# An antibody Fv against a Blautia HPr protein

The starting design is an antibody Fv that sits across two helices of its target, a PTS HPr component family protein from Blautia. All structures and binding outcomes here are computed, not measured.

Target: MCERTVRFSEINEIKEFVSAACRCKFDIDVVSGRIVIDAKSILGMLSLNWDEELRVVYEEQDPQFENVLQKYMTS

Starting design: VH: QITLKESGPTLVKPTQTLTLTCTVSGFSLTDYGVNWIRQPPGKALEWLGVILKNDLKVYNAAFMSRLTITKDNSKNQVVLTMNNMDPVDTATYYCARGLSISRDDEFAYWGQGTLVTVSS VL: DIQMTQSPSSLSASVGDRVTITCKASQDVSDLLAWYQQKPGKAPKLLIYDASTRATGVPDRFSGSGYGTDFTFTISSLQPEDIATYFCQQEYDITLTFGQGTKLEIK

Co-folded model of the target and the binder:
Amino acid sequence: MCERTVRFSEINEIKEFVSAACRCKFDIDVVSGRIVIDAKSILGMLSLNWDEELRVVYEEQDPQFENVLQKYMTS
Amino acid sequence: QITLKESGPTLVKPTQTLTLTCTVSGFSLTDYGVNWIRQPPGKALEWLGVILKNDLKVYNAAFMSRLTITKDNSKNQVVLTMNNMDPVDTATYYCARGLSISRDDEFAYWGQGTLVTVSS
Amino acid sequence: DIQMTQSPSSLSASVGDRVTITCKASQDVSDLLAWYQQKPGKAPKLLIYDASTRATGVPDRFSGSGYGTDFTFTISSLQPEDIATYFCQQEYDITLTFGQGTKLEIK
């Protein structure tokens, strides 16, 4: 179980993240407080508060996904 | 108990504007988005658009020139407005709760639907 | 837009039969595919989401599989109450689209 903290500041960053998540065969969750969103759902991800620190939770490491994730990590 | 209910006119003349109201109960519009979907008689479902919990609106491109979705969080109401109605727009119109909190809630809660007939 | 094409458009089967319906997407939709049941005069009911995950309260006889563009929905042993139209829906694209439906009848 892997977890990273990220922040998005504009819609194109969210689109890139969702696209990368959709290429993975494992589940990826985005957690905002008590809310859990499917990272593969573009509409779910667009509903989040932008500029908020978010937790990305996933079970497997994928190099291409990790590369995209690093662009938005906050620590 | 989560419910959605569509209300509005059942008969509209060509060129007129359709206004439908979705009244929701058992959840807050600040926590969930609401979709509008229609189904012409004997045909496939067509997604019209969504208003998300953060007020962002996303419309199906085929309808966006004549479609507006708004909401009032305090009244638990989501409103669909569709201009320039045509007989081909005759369909059952549904509102449905969109994805925002749970991975197992995608379109899990639908209204009963309301049939809108567009004829002279 | 992503076009969803179901096969067959209609199907007649006997109680106890195994029923299989397929859904083909015009583009890769990952596992972001749902299956719905719609009985006449009623709103759709979600059966399967994420291609293979059964929604809460849905009987075990309903299952789904697939990834990418080719998806299958199965009723392992048809029951009389399963008479309905079944359709798929993708959530991959920002514009959601539905299959045209498969009408299931009992012989």

Binder residues carry H: (heavy) or L: (light), numbered sequentially along each chain; unprefixed residues are the target's. CDR-H2 covers Leu43, Leu46 and Ser47 on one helix, while H:Arg103 in CDR-H3 forms salt bridges with Asp27, Asp29 and Asp38. The light chain reaches from Leu43 to Cys22 on the other helix. Each step makes one replacement in the template, the best design so far.

## The heavy-chain loops

How would H:L52V, shortening a leucine that rests on Leu46 and Ser47, change engagement with the target?

It greatly weakens predicted engagement, and no reliable pose emerges. Valine may be too short to reach the helix.

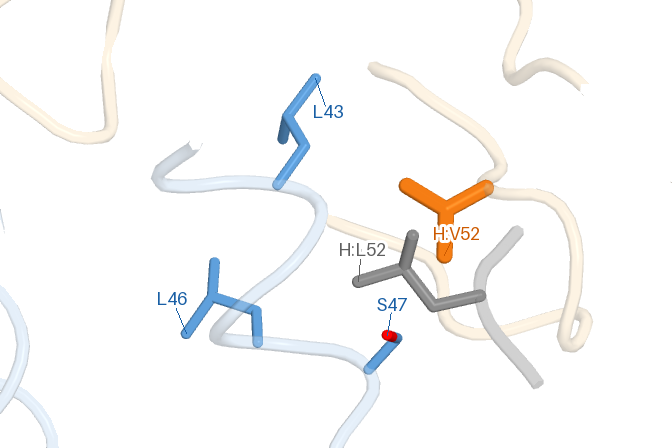
H:L52V near Leu43, Leu46 and Ser47, with the old side chain gray, the new one orange and target residues blue. Throughout, dashed lines are the polar contacts of just the one model drawn; some don't hold up in repeat predictions, and the text doesn't count them.

H:Ser102 has no steady contact with the target. How does H:S102D look for binding?

Unremarkable, with predicted binding about the same, so the serine stays. The aspartate meets Ile37 and the pose shifts. Gains such as a hydrogen bond from H:Lys53 to Ser47 may offset losses such as the Asp29 salt bridge.

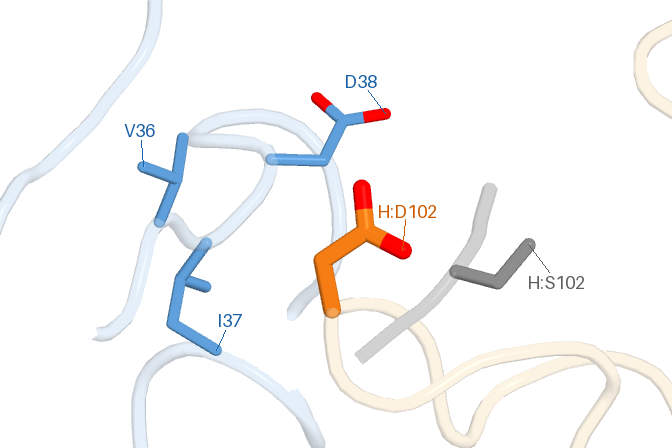
H:S102D near Val36, Ile37 and Asp38, with the old binder laid onto the new pose.

Should H:S102G, which removes that same serine's side chain, be avoided?

No, it boosts predicted binding and enters the template. The glycine backbone and H:Asp105 both gain hydrogen bonds to Ser41, H:Asp104 meets Leu43, and H:Leu56 reaches Trp50, although H:Arg103 loses Asp29. Glycine's flexibility probably lets the loop settle against the target.

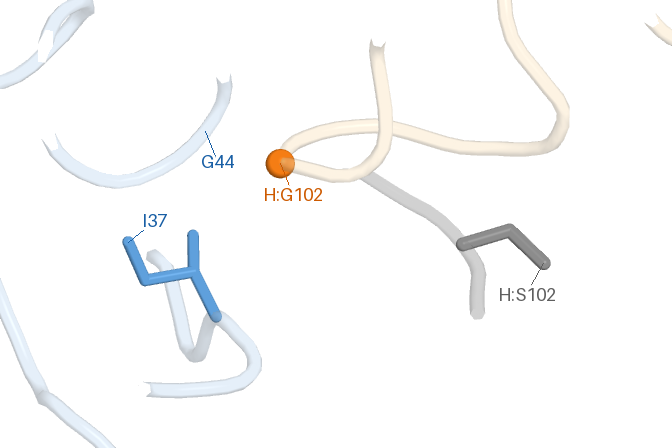
H:S102G near Ile37 and Gly44, with the old binder laid onto the new pose.

## The light chain near Lys40

L:Leu32 only grazes Cys22 and Lys40. Is it true that L:L32Y would leave binding unaffected?

No, predicted binding drops sharply, and the complex cannot be placed with confidence. A lightly engaged position may still lack room for a ring.

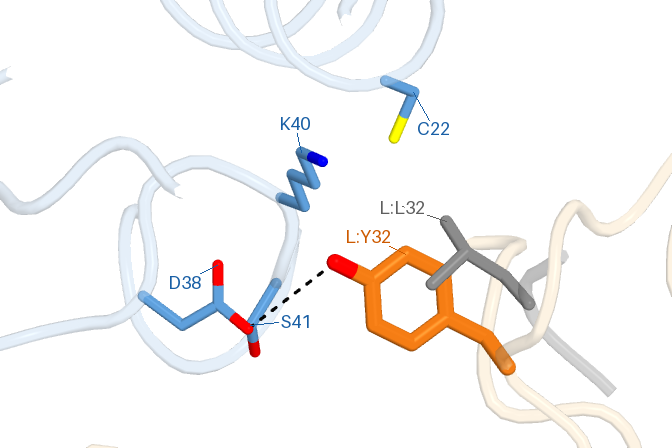
L:L32Y near Cys22, Asp38, Lys40 and Ser41.

## Along the Ile42 to Ser47 helix

Suppose H:D104F replaces the aspartate lying against Leu43. What happens to binding?

Modelled binding decreases steeply, with no dependable pose. Phenylalanine suits a leucine neighbour chemically, so its bulk is the likelier problem.

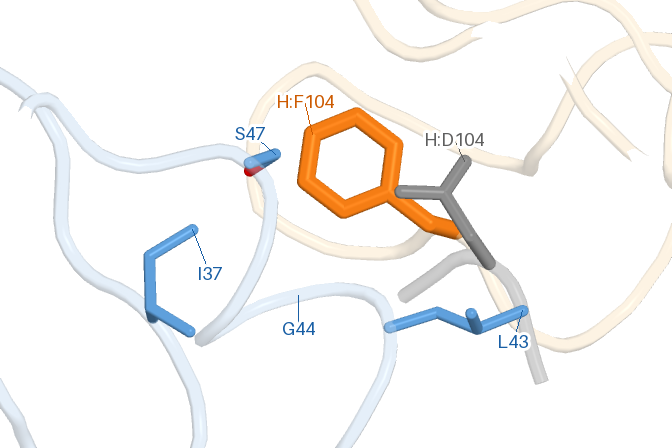
H:D104F near Ile37, Leu43, Gly44 and Ser47.

How would H:L56V, trimming a CDR-H2 leucine that contacts Leu46 and Trp50, change engagement?

Predicted engagement hardly changes, and the template keeps leucine. The valine loses Trp50 and only brushes Leu46, but H:Val58 now rests on Leu43, perhaps compensating.

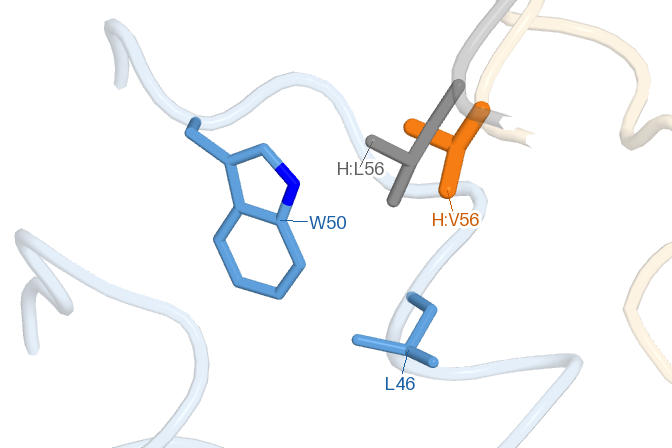
H:L56V near Leu46 and Trp50.

H:Asp105 sits against Ser41 and Leu43, hydrogen-bonding to the serine and to the leucine's backbone. How does H:D105H look for binding?

Poor; computed binding deteriorates, and the pose is uncertain. A carboxylate suits the exposed backbone NH groups at the start of a helix, and histidine probably cannot cap them as well.

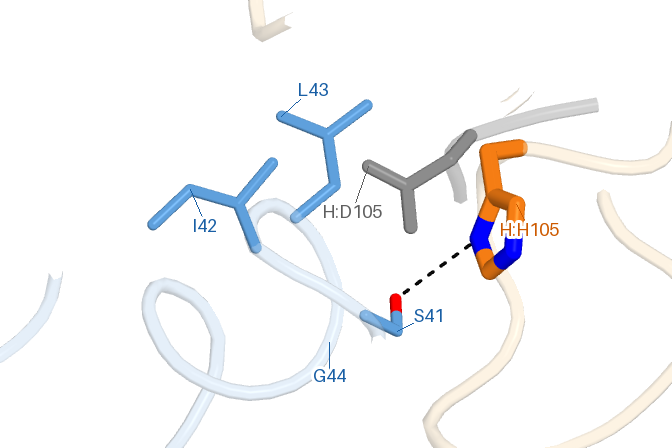
H:D105H near Ser41, Ile42, Leu43 and Gly44.

H:Lys53 leans on Ser47 and hydrogen-bonds to its backbone. Should H:K53Y be avoided?

Yes, predicted binding falls a long way. There is no trustworthy pose to inspect, but a rigid ring may be unable to mimic lysine's flexible reach to the backbone.

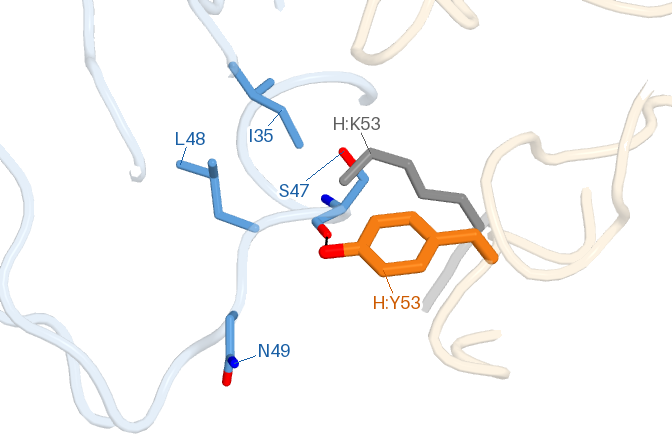
H:K53Y near Ile35, Ser47, Leu48 and Asn49.

Is it true that H:D104G, removing the side chain that touches Leu43, would leave binding unaffected?

No, predicted binding rises greatly, and the replacement joins H:S102G in the template. The backbone of H:Gly104 takes over the Ser41 hydrogen bond from H:Gly102, which now bonds backbone to backbone with Asp38. Losing the side chain seems to let the main chain fit more closely.

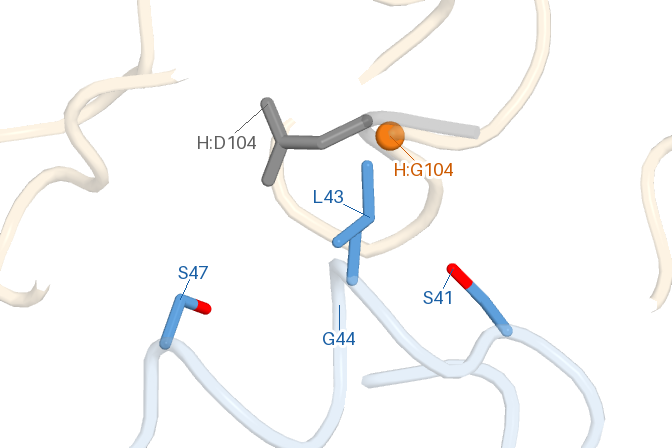
H:D104G near Ser41, Leu43, Gly44 and Ser47.

L:Ile94 in CDR-L3 rests on Leu46. What happens to binding with L:I94Y?

Modelled binding stays about level, so isoleucine remains. The tyrosine lies against Lys15, Ile42 and Leu43 instead, apparently an even trade.

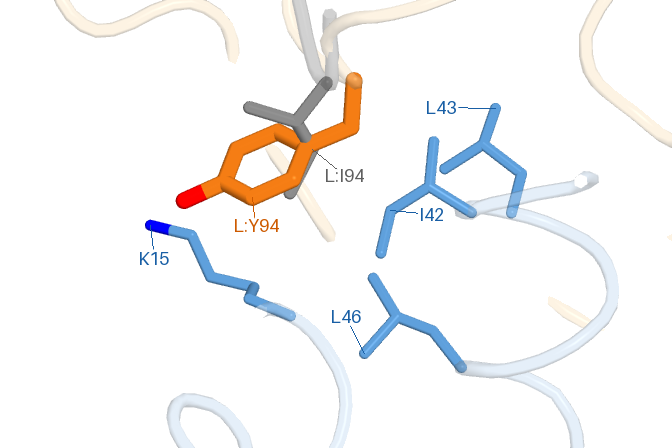
L:I94Y near Lys15, Ile42, Leu43 and Leu46.

How would H:V58I, enlarging a valine that just skims Leu46, change engagement?

It leaves predicted engagement much the same and is not kept. Isoleucine only brushes Leu43 and Leu46. Meanwhile L:Ile94 gains Ile42 and H:Leu56 loses Leu46, which suggests that packing is merely redistributed.

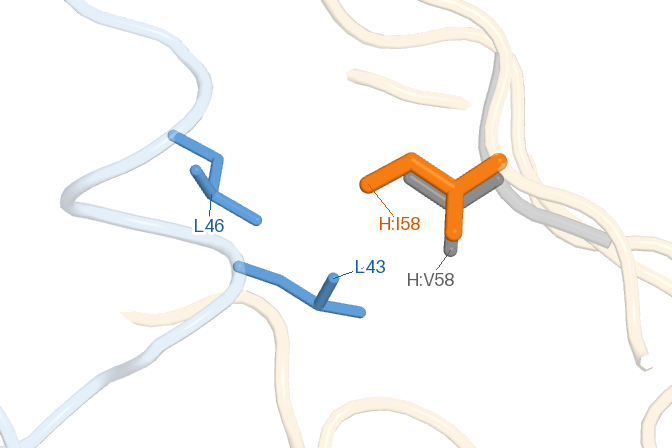
H:V58I near Leu43 and Leu46.

H:Lys53 now hydrogen-bonds to both the side chain and backbone of Ser47. How does H:K53T look for binding?

Poor; binding is expected to weaken. Threonine makes only faint contact with Ser47 and is probably too short for either bond. Contact gained between L:Ile94 and Ile42 does not make up the difference.

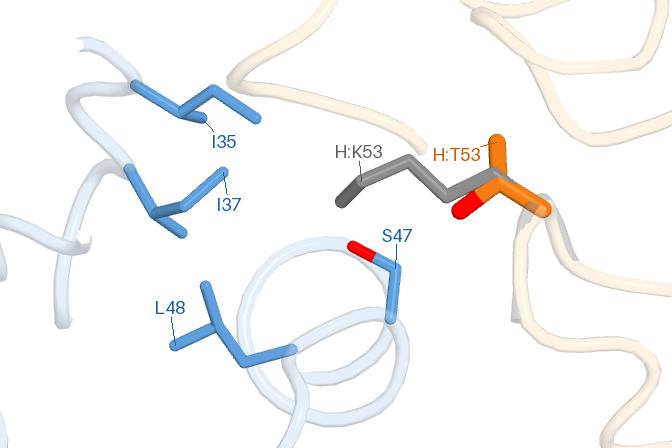
H:K53T near Ile35, Ile37, Ser47 and Leu48.

Should H:G104E, replacing the glycine whose backbone bonds to Ser41, be avoided?

Yes, computed binding drops heavily. Glutamate presses on Leu43 and Gly44, and L:Leu32 gains Lys40, but the backbone bond is gone. As with aspartate and phenylalanine, a side chain here seems to obstruct the loop's close approach.

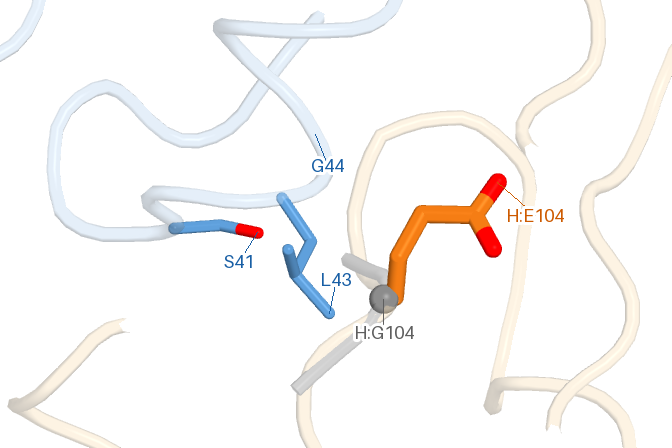
H:G104E near Ser41, Leu43 and Gly44.

## CDR-L1 at Cys22

L:Ser30 hydrogen-bonds to the backbone of Cys22. Is it true that L:S30Y would leave binding unaffected?

No, predicted binding rises, and the template takes the tyrosine. It gives up that bond to lie against Cys22 and Arg23. Elsewhere L:Leu32 settles on Cys22, L:Tyr92 hydrogen-bonds to Ser19, and L:Ile94 meets Ile42. The broad ring may seat the light chain better at the end of this helix.

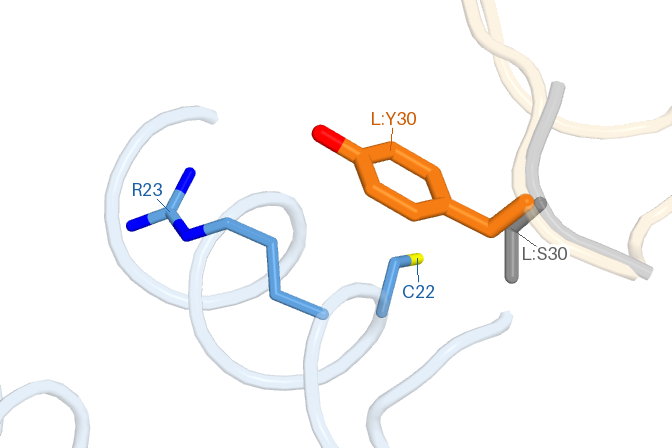
L:S30Y near Cys22 and Arg23.

## CDR-H3 at Ser41

H:Asp105 now hydrogen-bonds to Ser41 and the backbones of Ile42 and Leu43. What happens to binding if H:D105W goes in?

Predicted binding decreases sharply, leaving no convincing pose. Tryptophan, like histidine, lacks the carboxylate that appears to cap the helix, and it probably crowds the site too.

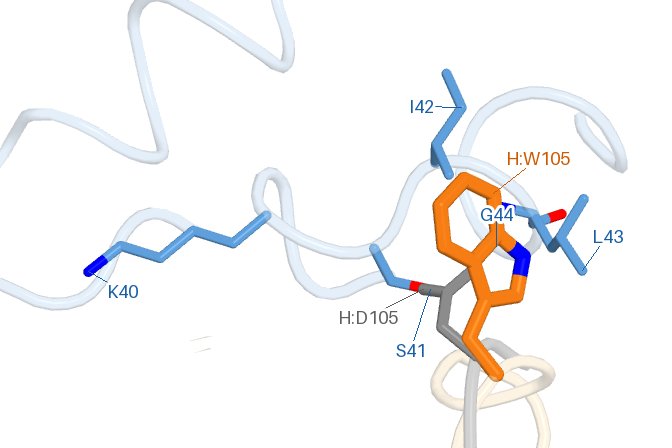
H:D105W near Lys40, Ser41, Ile42 and Leu43, with the variant laid onto the earlier design's pose.

## What the target wants from a binder

The best design carries H:S102G/H:D104G/L:S30Y. It is predicted to bind far better than the start, with a confidently modelled interface.

Final design: VH: QITLKESGPTLVKPTQTLTLTCTVSGFSLTDYGVNWIRQPPGKALEWLGVILKNDLKVYNAAFMSRLTITKDNSKNQVVLTMNNMDPVDTATYYCARGLSIGRGDEFAYWGQGTLVTVSS VL: DIQMTQSPSSLSASVGDRVTITCKASQDVYDLLAWYQQKPGKAPKLLIYDASTRATGVPDRFSGSGYGTDFTFTISSLQPEDIATYFCQQEYDITLTFGQGTKLEIK

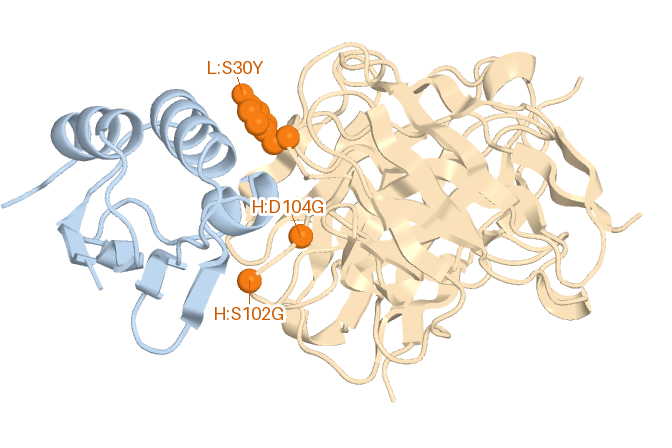
The final complex, with the target pale blue, the binder pale orange and side chains that differ from the start as orange spheres.

The predictions favor a CDR-H3 that engages through its backbone, with H:Gly102 at Asp38 and H:Gly104 at Ser41, while the small, acidic H:Asp105 caps the helix at Ile42 and Leu43. Farther along that helix, they favor side chains with reach: hydrophobic H:Leu52 over Leu46 and the flexible hydrogen-bond donor H:Lys53 at Ser47. On the light chain, they prefer aromatic L:Tyr30 against Cys22 and Arg23.

H:Leu56, H:Val58 and L:Ile94 each tolerate the one alternative tried. The predictions argue against shortening H:Leu52 or H:Lys53, adding a side chain at H:Gly104, and putting rings in place of H:Lys53, H:Asp105 or L:Leu32.